Target, a DUF424 domain-containing protein from unclassified Candidatus Micrarchaeota: MKTTSARSDDMYLKLHEQGKDRVIALCDRELLGGIFKQGQLCLDLKKHRSFYEGELCTEEEAMPKLEGFASINAVGKKSISFLKKAGLLKGLGILIQGVPHAQVYRVKI

Starting binder, a 113-residue nanobody: QVQLVESGGGLVQPGRSLRLSCAASGYSVFAYENAWYRQAPGKQRELVASILPAGITIYADSVKGRFTISRDNGKNTVYLQMNSLKPEDTAVYYCNVGGGDYWGQGTQVTVSS

Co-folded model of the target and the binder:
Amino acid sequence: MKTTSARSDDMYLKLHEQGKDRVIALCDRELLGGIFKQGQLCLDLKKHRSFYEGELCTEEEAMPKLEGFASINAVGKKSISFLKKAGLLKGLGILIQGVPHAQVYRVKI
Amino acid sequence: QVQLVESGGGLVQPGRSLRLSCAASGYSVFAYENAWYRQAPGKQRELVASILPAGITIYADSVKGRFTISRDNGKNTVYLQMNSLKPEDTAVYYCNVGGGDYWGQGTQVTVSS
Repeated sequence: MKTTSARSDDMYLKLHEQGKDRVIALCDRELLGGIFKQGQLCLDLKKHRSFYEGELCTEEEAMPKLEGFASINAVGKKSISFLKKAGLLKGLGILIQGVPHAQVYRVKI
Repeated sequence: QVQLVESGGGLVQPGRSLRLSCAASGYSVFAYENAWYRQAPGKQRELVASILPAGITIYADSVKGRFTISRDNGKNTVYLQMNSLKPEDTAVYYCNVGGGDYWGQGTQVTVSS
């Protein structure tokens, strides 16, 4: 019997590299393609699909892929929770129509 | 060492355009949020526009539709294209990297008849 928690908890993970810099995009599976607006903020995961739509990963699969990141952009409660468990994020970032969004930097400038 | 050097400011008439540049060194503009702020005399510094690593942009309501933030990752430079300038846009404009407390020295933009 398939449990919904195993697959519903998956995240999209996409690695973007330029030179030495690794920028990682994380997005809860169910949020891709959504558009979320609040005030002057717009989180348009339809327009920015190419930034977020990478491989589907469990937390276990994603953890080693974070090594060496310069920054992580994360969208959704599952992605944010994962980063908090990994010790990379405190709090929830910014809520946009109830969807958390955060930028995490390995080195704070 | 992180350094941000703004350029492109000046005195222009209302309705004209200016393009500001922020030459960044010591970090990659690709990997960090970059922003433009402005400060008019007697006012608090306010966000004008920012661009995230994702390419997502954020604008203050007062400039939306007139200003465009962009970046050239190869030149490690951030731009602010300012169209249809108004006297209310008169301010010192500052480049900022949002992951840190680094600012340029600013460039003056004056919009006057």

The site spanned strands of the target, including His16, Gln18, Asp21, Val23, Ser71, Gln103 and Tyr105, with helical His48 and Phe51 and the tail ending in Ile109. In the starting design, the binder's CDR1 lay across the strands and reached the tail, CDR2 extended toward the helical residues, and CDR3 met Ile109. Residues are numbered sequentially along each chain, not by an antibody scheme.

All structures and binding outcomes here were computed, and none was measured. Each step made one replacement in the baseline, the best design up to that point.

## Step 1: Leu52Pro

With Leu52Pro engineered into CDR2, the target was predicted to find the binder a looser partner. Leucine had only grazed the target's Asn73, His101 and Gln103, and proline kept just the faint contact with Gln103. Its short ring probably offered too little reach and may also have constrained the backbone. Leu52 stayed.

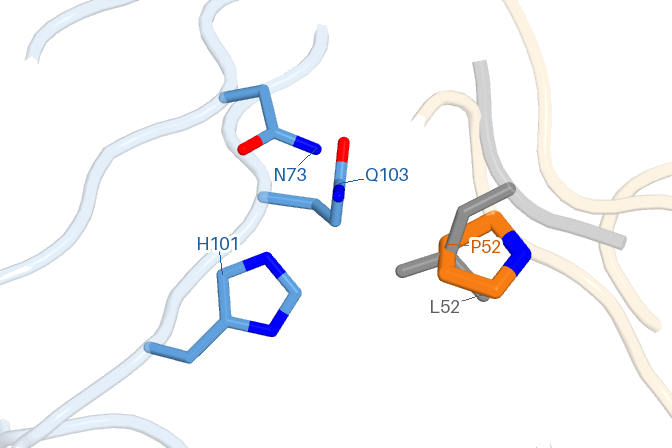
Leu52Pro beside the target's Asn73, His101 and Gln103, with the old side chain gray, the new one orange and target residues blue. Here and below, any dashes link polar atoms that lie close in one sampled model; the text goes by what most predictions agree on, which may be fewer bonds.

## Step 2: Ser28Phe

The takeaway for Ser28Phe in CDR1 was that predicted binding deteriorated sharply. Serine had hydrogen-bonded to the target's Asp21, whereas the variant could not be placed reliably on the target. A phenyl ring cannot replace that bond, and it plausibly put too much nonpolar bulk beside a carboxylate. The replacement was dropped.

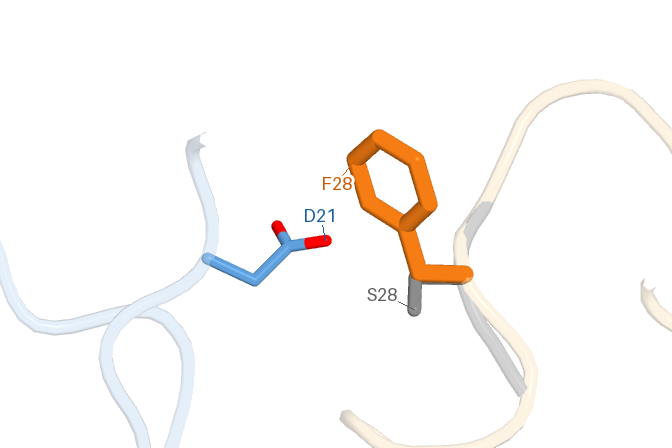
Ser28Phe near the target's Asp21, with the variant laid onto the earlier design's pose.

## Step 3: Glu33Trp

The Glu33Trp variant, also in CDR1, was modelled as a far weaker binder than the baseline. Glu33 had bonded through its backbone to the target's Tyr105, and with tryptophan no dependable binding arrangement emerged. Tryptophan has the same backbone groups, so the likelier trouble was fitting its large indole against the target's strand. Glu33 was retained.

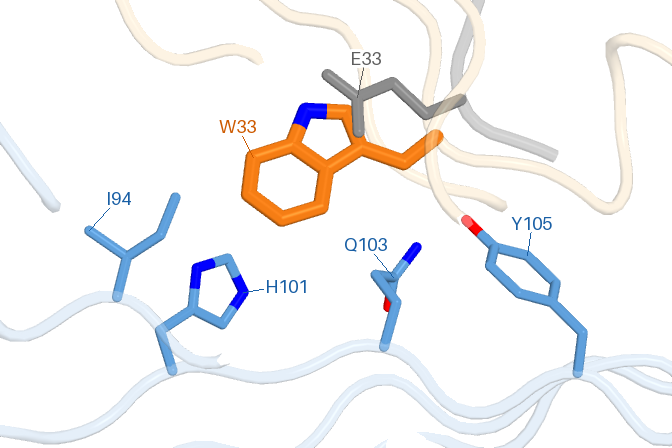
Glu33Trp with the target's Ile94, His101, Gln103 and Tyr105.

## Step 4: Tyr32Leu

The sequence containing Tyr32Leu in CDR1 was predicted to bind much more loosely. Tyrosine had rested against the target's Tyr105 and Ile109 while hydrogen-bonding to the backbone of Val107. The leucine variant's position on the target was uncertain. Leucine kept hydrophobic character but lacked the flat ring and distant hydroxyl, suggesting that hydrophobicity alone was insufficient. The baseline was unchanged.

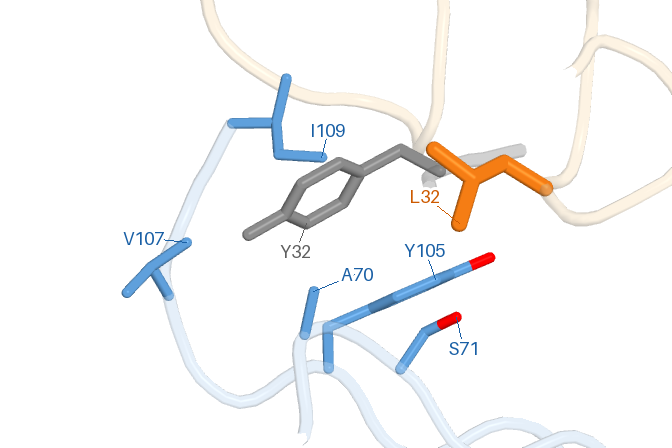
Tyr32Leu among the target's Ala70, Ser71, Tyr105, Val107 and Ile109.

## Step 5: Tyr32Asn

Built with Tyr32Asn, the binder was expected to be a looser partner for the target. Asparagine merely brushed the target's Tyr105 and lost tyrosine's contacts with Val107 and Ile109. The binder's Phe30 picked up the target's Glu17, but that did not make up the difference. An amide can form hydrogen bonds, yet this one was probably too short to reach tyrosine's partner. Tyr32 stayed.

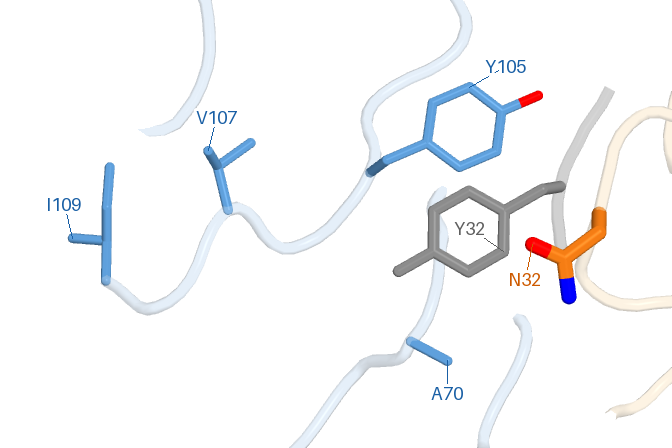
Tyr32Asn with the target's Ala70, Tyr105, Val107 and Ile109.

## Step 6: Ser28Leu

For Ser28Leu, the computed result was a steep deterioration in binding. Where serine had bonded to the target's Asp21, leucine left the model without a trustworthy complex. Together with the phenylalanine result, this suggested that the position suited a small polar residue better than a larger nonpolar one, although size and polarity were not tested separately. Ser28 was kept.

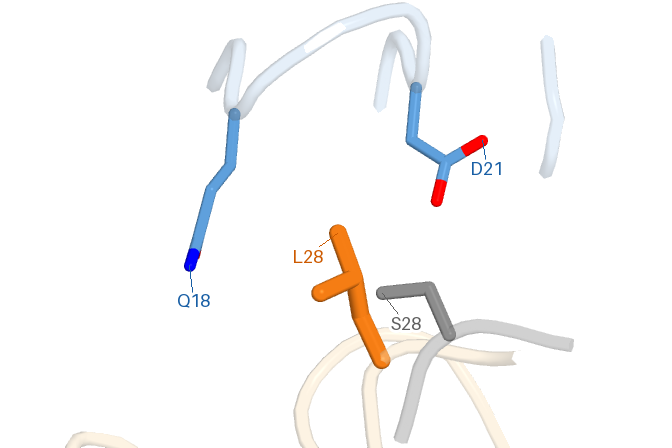
Ser28Leu near the target's Gln18 and Asp21.

## Step 7: Gly55Tyr

The Gly55Tyr variant in CDR2 was a weaker predicted binder than the baseline. Glycine had made only glancing contact with the target's His48, and the tyrosine variant had no well-defined placement. The ring may have crowded the helix, or the loop may have needed a backbone shape that glycine adopts easily; the contacts could not distinguish these explanations. Gly55 remained.

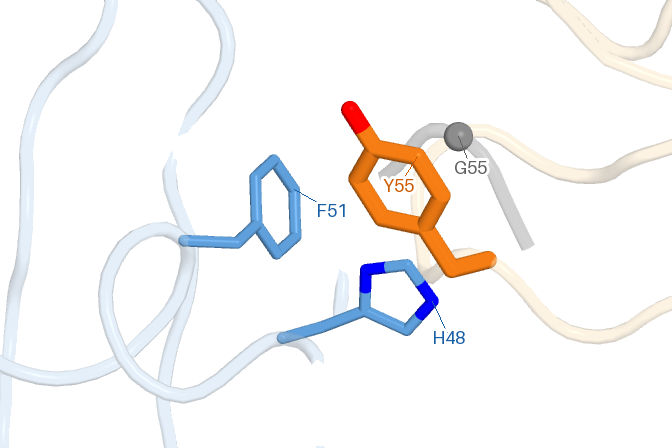
Gly55Tyr beside the target's His48 and Phe51.

## Step 8: Gly99Leu

In the model, the sequence containing Gly99Leu in CDR3 bound with essentially unchanged tightness. Glycine had lacked any consistent target contact. Leucine settled against the target's Tyr105 and Lys108, and the binder's Tyr102 gained a hydrogen bond to the backbone of Ile109.

Elsewhere, the binder's Tyr32 lost its bond to the target's Val107, its Ile56 left His48, and its framework Asn73 left Gln18. The gains and losses apparently cancelled, showing why a new contact has to be judged against the whole interface. The replacement was not carried forward.

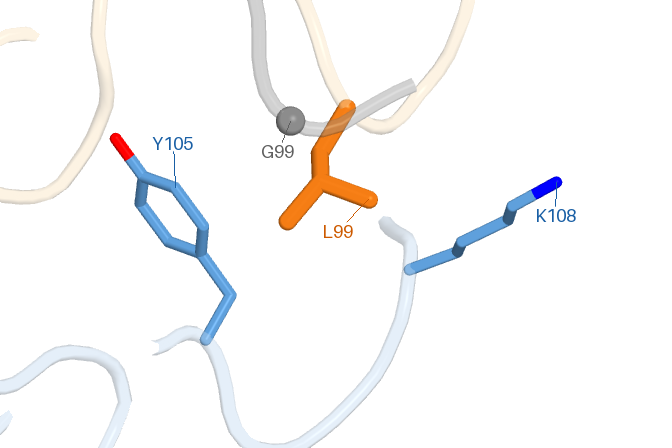
Gly99Leu with the target's Tyr105 and Lys108.

## Step 9: Asp101Glu

With Asp101Glu introduced into CDR3, the target was predicted to find the binder a tighter partner. Aspartate had skimmed the target's Ile109, while glutamate made no persistent target contact. The binder's Asn73 also stopped resting against the target's Gln18. The replacement preserved the charge and added one methylene, and the contacts did not explain the gain. This variant became the baseline.

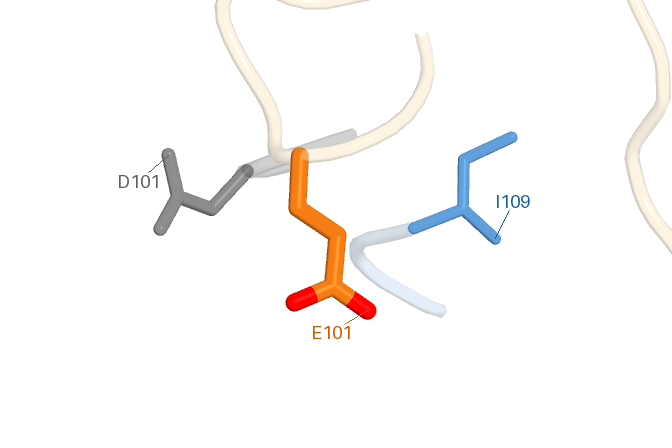
Asp101Glu near the target's Ile109.

## Step 10: Phe30Arg

The verdict on Phe30Arg in CDR1 was a severe deterioration in predicted binding. Phenylalanine had lain across the target's His16, Gln18 and Val23, and the arginine variant found no convincing way to dock. Acidic target residues were nearby, but a flexible, charged side chain was probably a poor substitute for a flat ring covering the strand surface. Phe30 was retained.

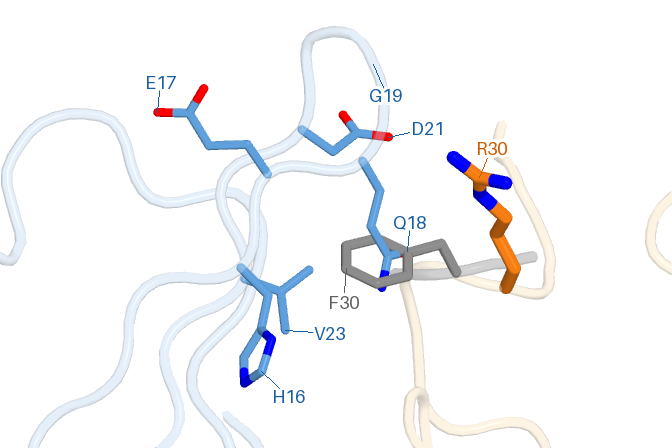
Phe30Arg with the target's His16, Glu17, Gln18, Gly19, Asp21 and Val23.

## Step 11: Pro53Asn

The Pro53Asn variant in CDR2 was computed to be a stronger binder than the baseline. Proline had simply leaned on the target's Gln103. Asparagine kept that contact, reached Val23, and hydrogen-bonded to the target's Ser71 and Asn73, while its backbone bonded to Gln103. The binder's Glu33 also gained a hydrogen bond to Gln103, although its Ala31 lost contact with Asp21.

Asparagine brings an amide that both donates and accepts hydrogen bonds, and it restores the backbone NH that proline lacks. Those features probably suited this cluster of polar target side chains. The replacement joined Asp101Glu in the baseline.

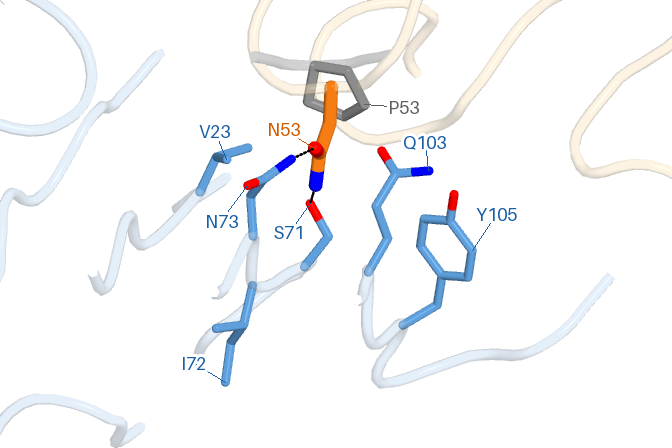
Pro53Asn among the target's Val23, Ser71, Ile72, Asn73, Gln103 and Tyr105.

## Step 12: Tyr27Ile

The sequence containing Tyr27Ile in CDR1 was expected to bind far more loosely. Tyrosine had sat against the target's Ile109, but the isoleucine variant could not be positioned with confidence. Isoleucine might seem a natural partner for another isoleucine, yet the ring's reach and breadth, or its support of the CDR1 loop, may have mattered more. Tyr27 stayed.

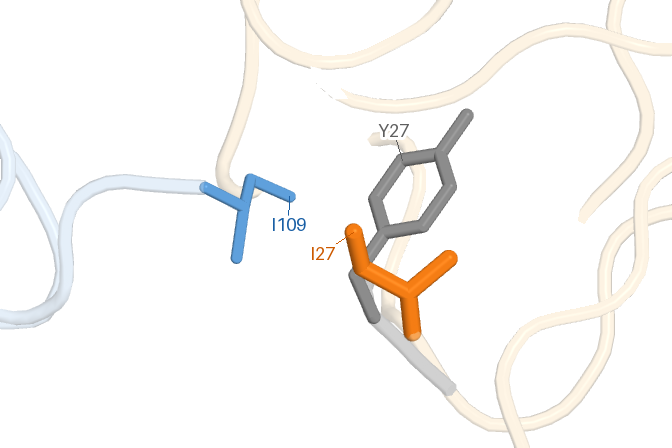
Tyr27Ile near the target's Ile109, with the variant laid onto the earlier design's pose.

## Step 13: Leu52Ile

Once Leu52Ile was built in, the binder became a looser predicted partner. In this baseline leucine rested against the target's Gln103, and isoleucine did too. The differences lay elsewhere: the binder's Glu33 lost its hydrogen bond to Gln103, Asn53 no longer nestled against that residue, and Phe30 left the target's Glu17. The binder's Ser28 gained contact with Asp21.

Moving the branch closer to the backbone may have disturbed the neighbours gathered around Gln103. The replacement was set aside.

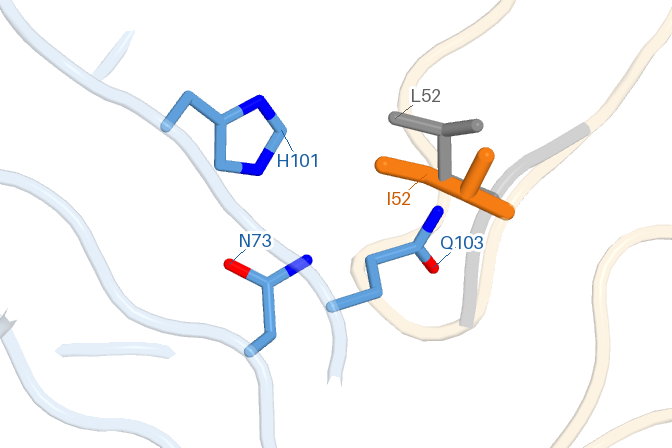
Leu52Ile beside the target's Asn73, His101 and Gln103.

## Step 14: Tyr32Ile

The takeaway for Tyr32Ile was that modelled binding fell steeply. Tyrosine's contacts with the target's Tyr105, Ile109 and Val107 backbone gave way to an unresolved complex. Like leucine and asparagine, isoleucine could not supply both an aromatic face and a far-reaching hydrogen-bonding group, which was the likeliest common explanation. Tyr32 was kept.

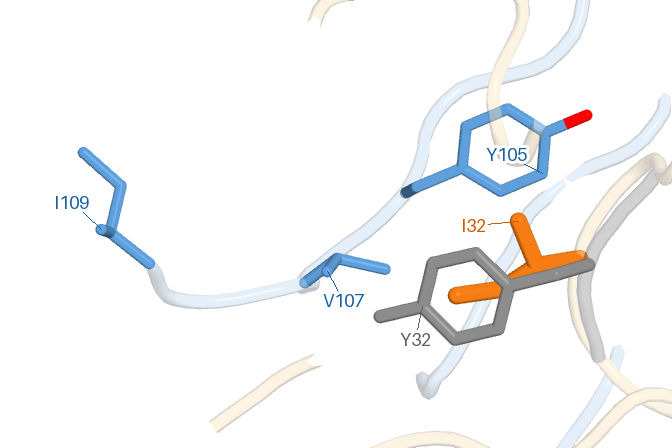
Tyr32Ile with the target's Tyr105, Val107 and Ile109.

## Step 15: Leu52Met

The Leu52Met variant was a stronger binder than the baseline in the prediction. Methionine preserved leucine's contact with the target's Gln103 and extended to Leu41 and His101. Its longer, unbranched side chain could plausibly bend into space that leucine had not filled. That reading also fitted the poorer results with proline and isoleucine, both compact and restricted near the backbone. The replacement entered the baseline.

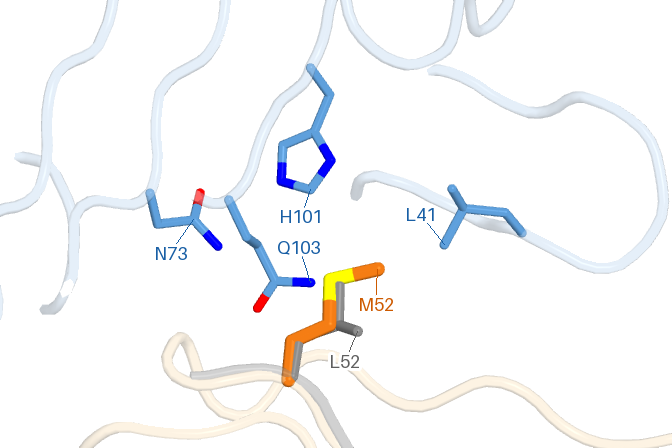
Leu52Met among the target's Leu41, Asn73, His101 and Gln103.

## Step 16: Ala31Arg

The sequence containing Ala31Arg in CDR1 was predicted to bind much more loosely. Alanine had hydrogen-bonded through its backbone to the target's Ser71, and the arginine variant yielded no credible docked structure. A backbone bond requires close approach, which probably left little room for arginine, whatever attraction the target's nearby Asp21 offered. Ala31 remained.

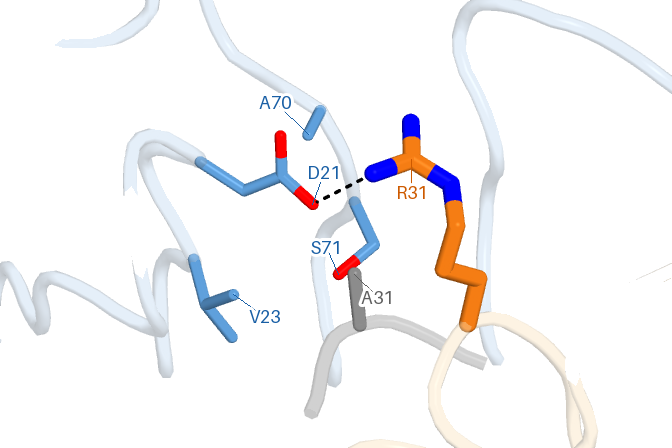
Ala31Arg with the target's Asp21, Val23, Ala70 and Ser71.

## The resulting design

The best design combined Asp101Glu, Pro53Asn and Leu52Met. It was predicted to bind far better than the starting nanobody, and its interface was modelled with confidence.

Final sequence: QVQLVESGGGLVQPGRSLRLSCAASGYSVFAYENAWYRQAPGKQRELVASIMNAGITIYADSVKGRFTISRDNGKNTVYLQMNSLKPEDTAVYYCNVGGGEYWGQGTQVTVSS

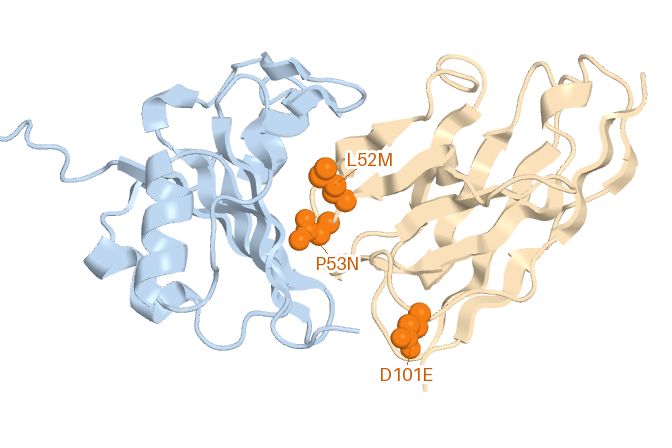
The whole final complex, with the target pale blue, the binder pale orange and the side chains that differ from the start as orange spheres.

## What the target wants

In CDR1, the predictions favored aromatic side chains: Phe30 over the target's His16, Glu17, Gln18, Asp21 and Val23, Tyr27 against Ile109, and Tyr32 spanning Tyr105, Ile109 and the Val107 backbone. They also favored a small Ala31 by the target's Ser71, and Glu33 bonding to Gln103 and Tyr105. Ser28 was preferred to larger nonpolar residues, although its bond to Asp21 was not evident in the final model.

In CDR2, they favored a long, flexible hydrophobic residue at 52, reaching the target's Leu41, His101 and Gln103, beside a compact amide at 53 bonding with the target's Ser71, Asn73 and Gln103. The binder's Ala54, Ile56 and Ile58 met the helical residues and the Gln40–Leu41 region, and its Val97 and Tyr102 helped cover Ile109, but none was varied. Glutamate was favored at binder position 101 for no clear structural reason.

The predictions argued against giving up the CDR1 rings, adding bulk at binder positions 28, 31, 33 or 55, and placing proline or isoleucine at 52.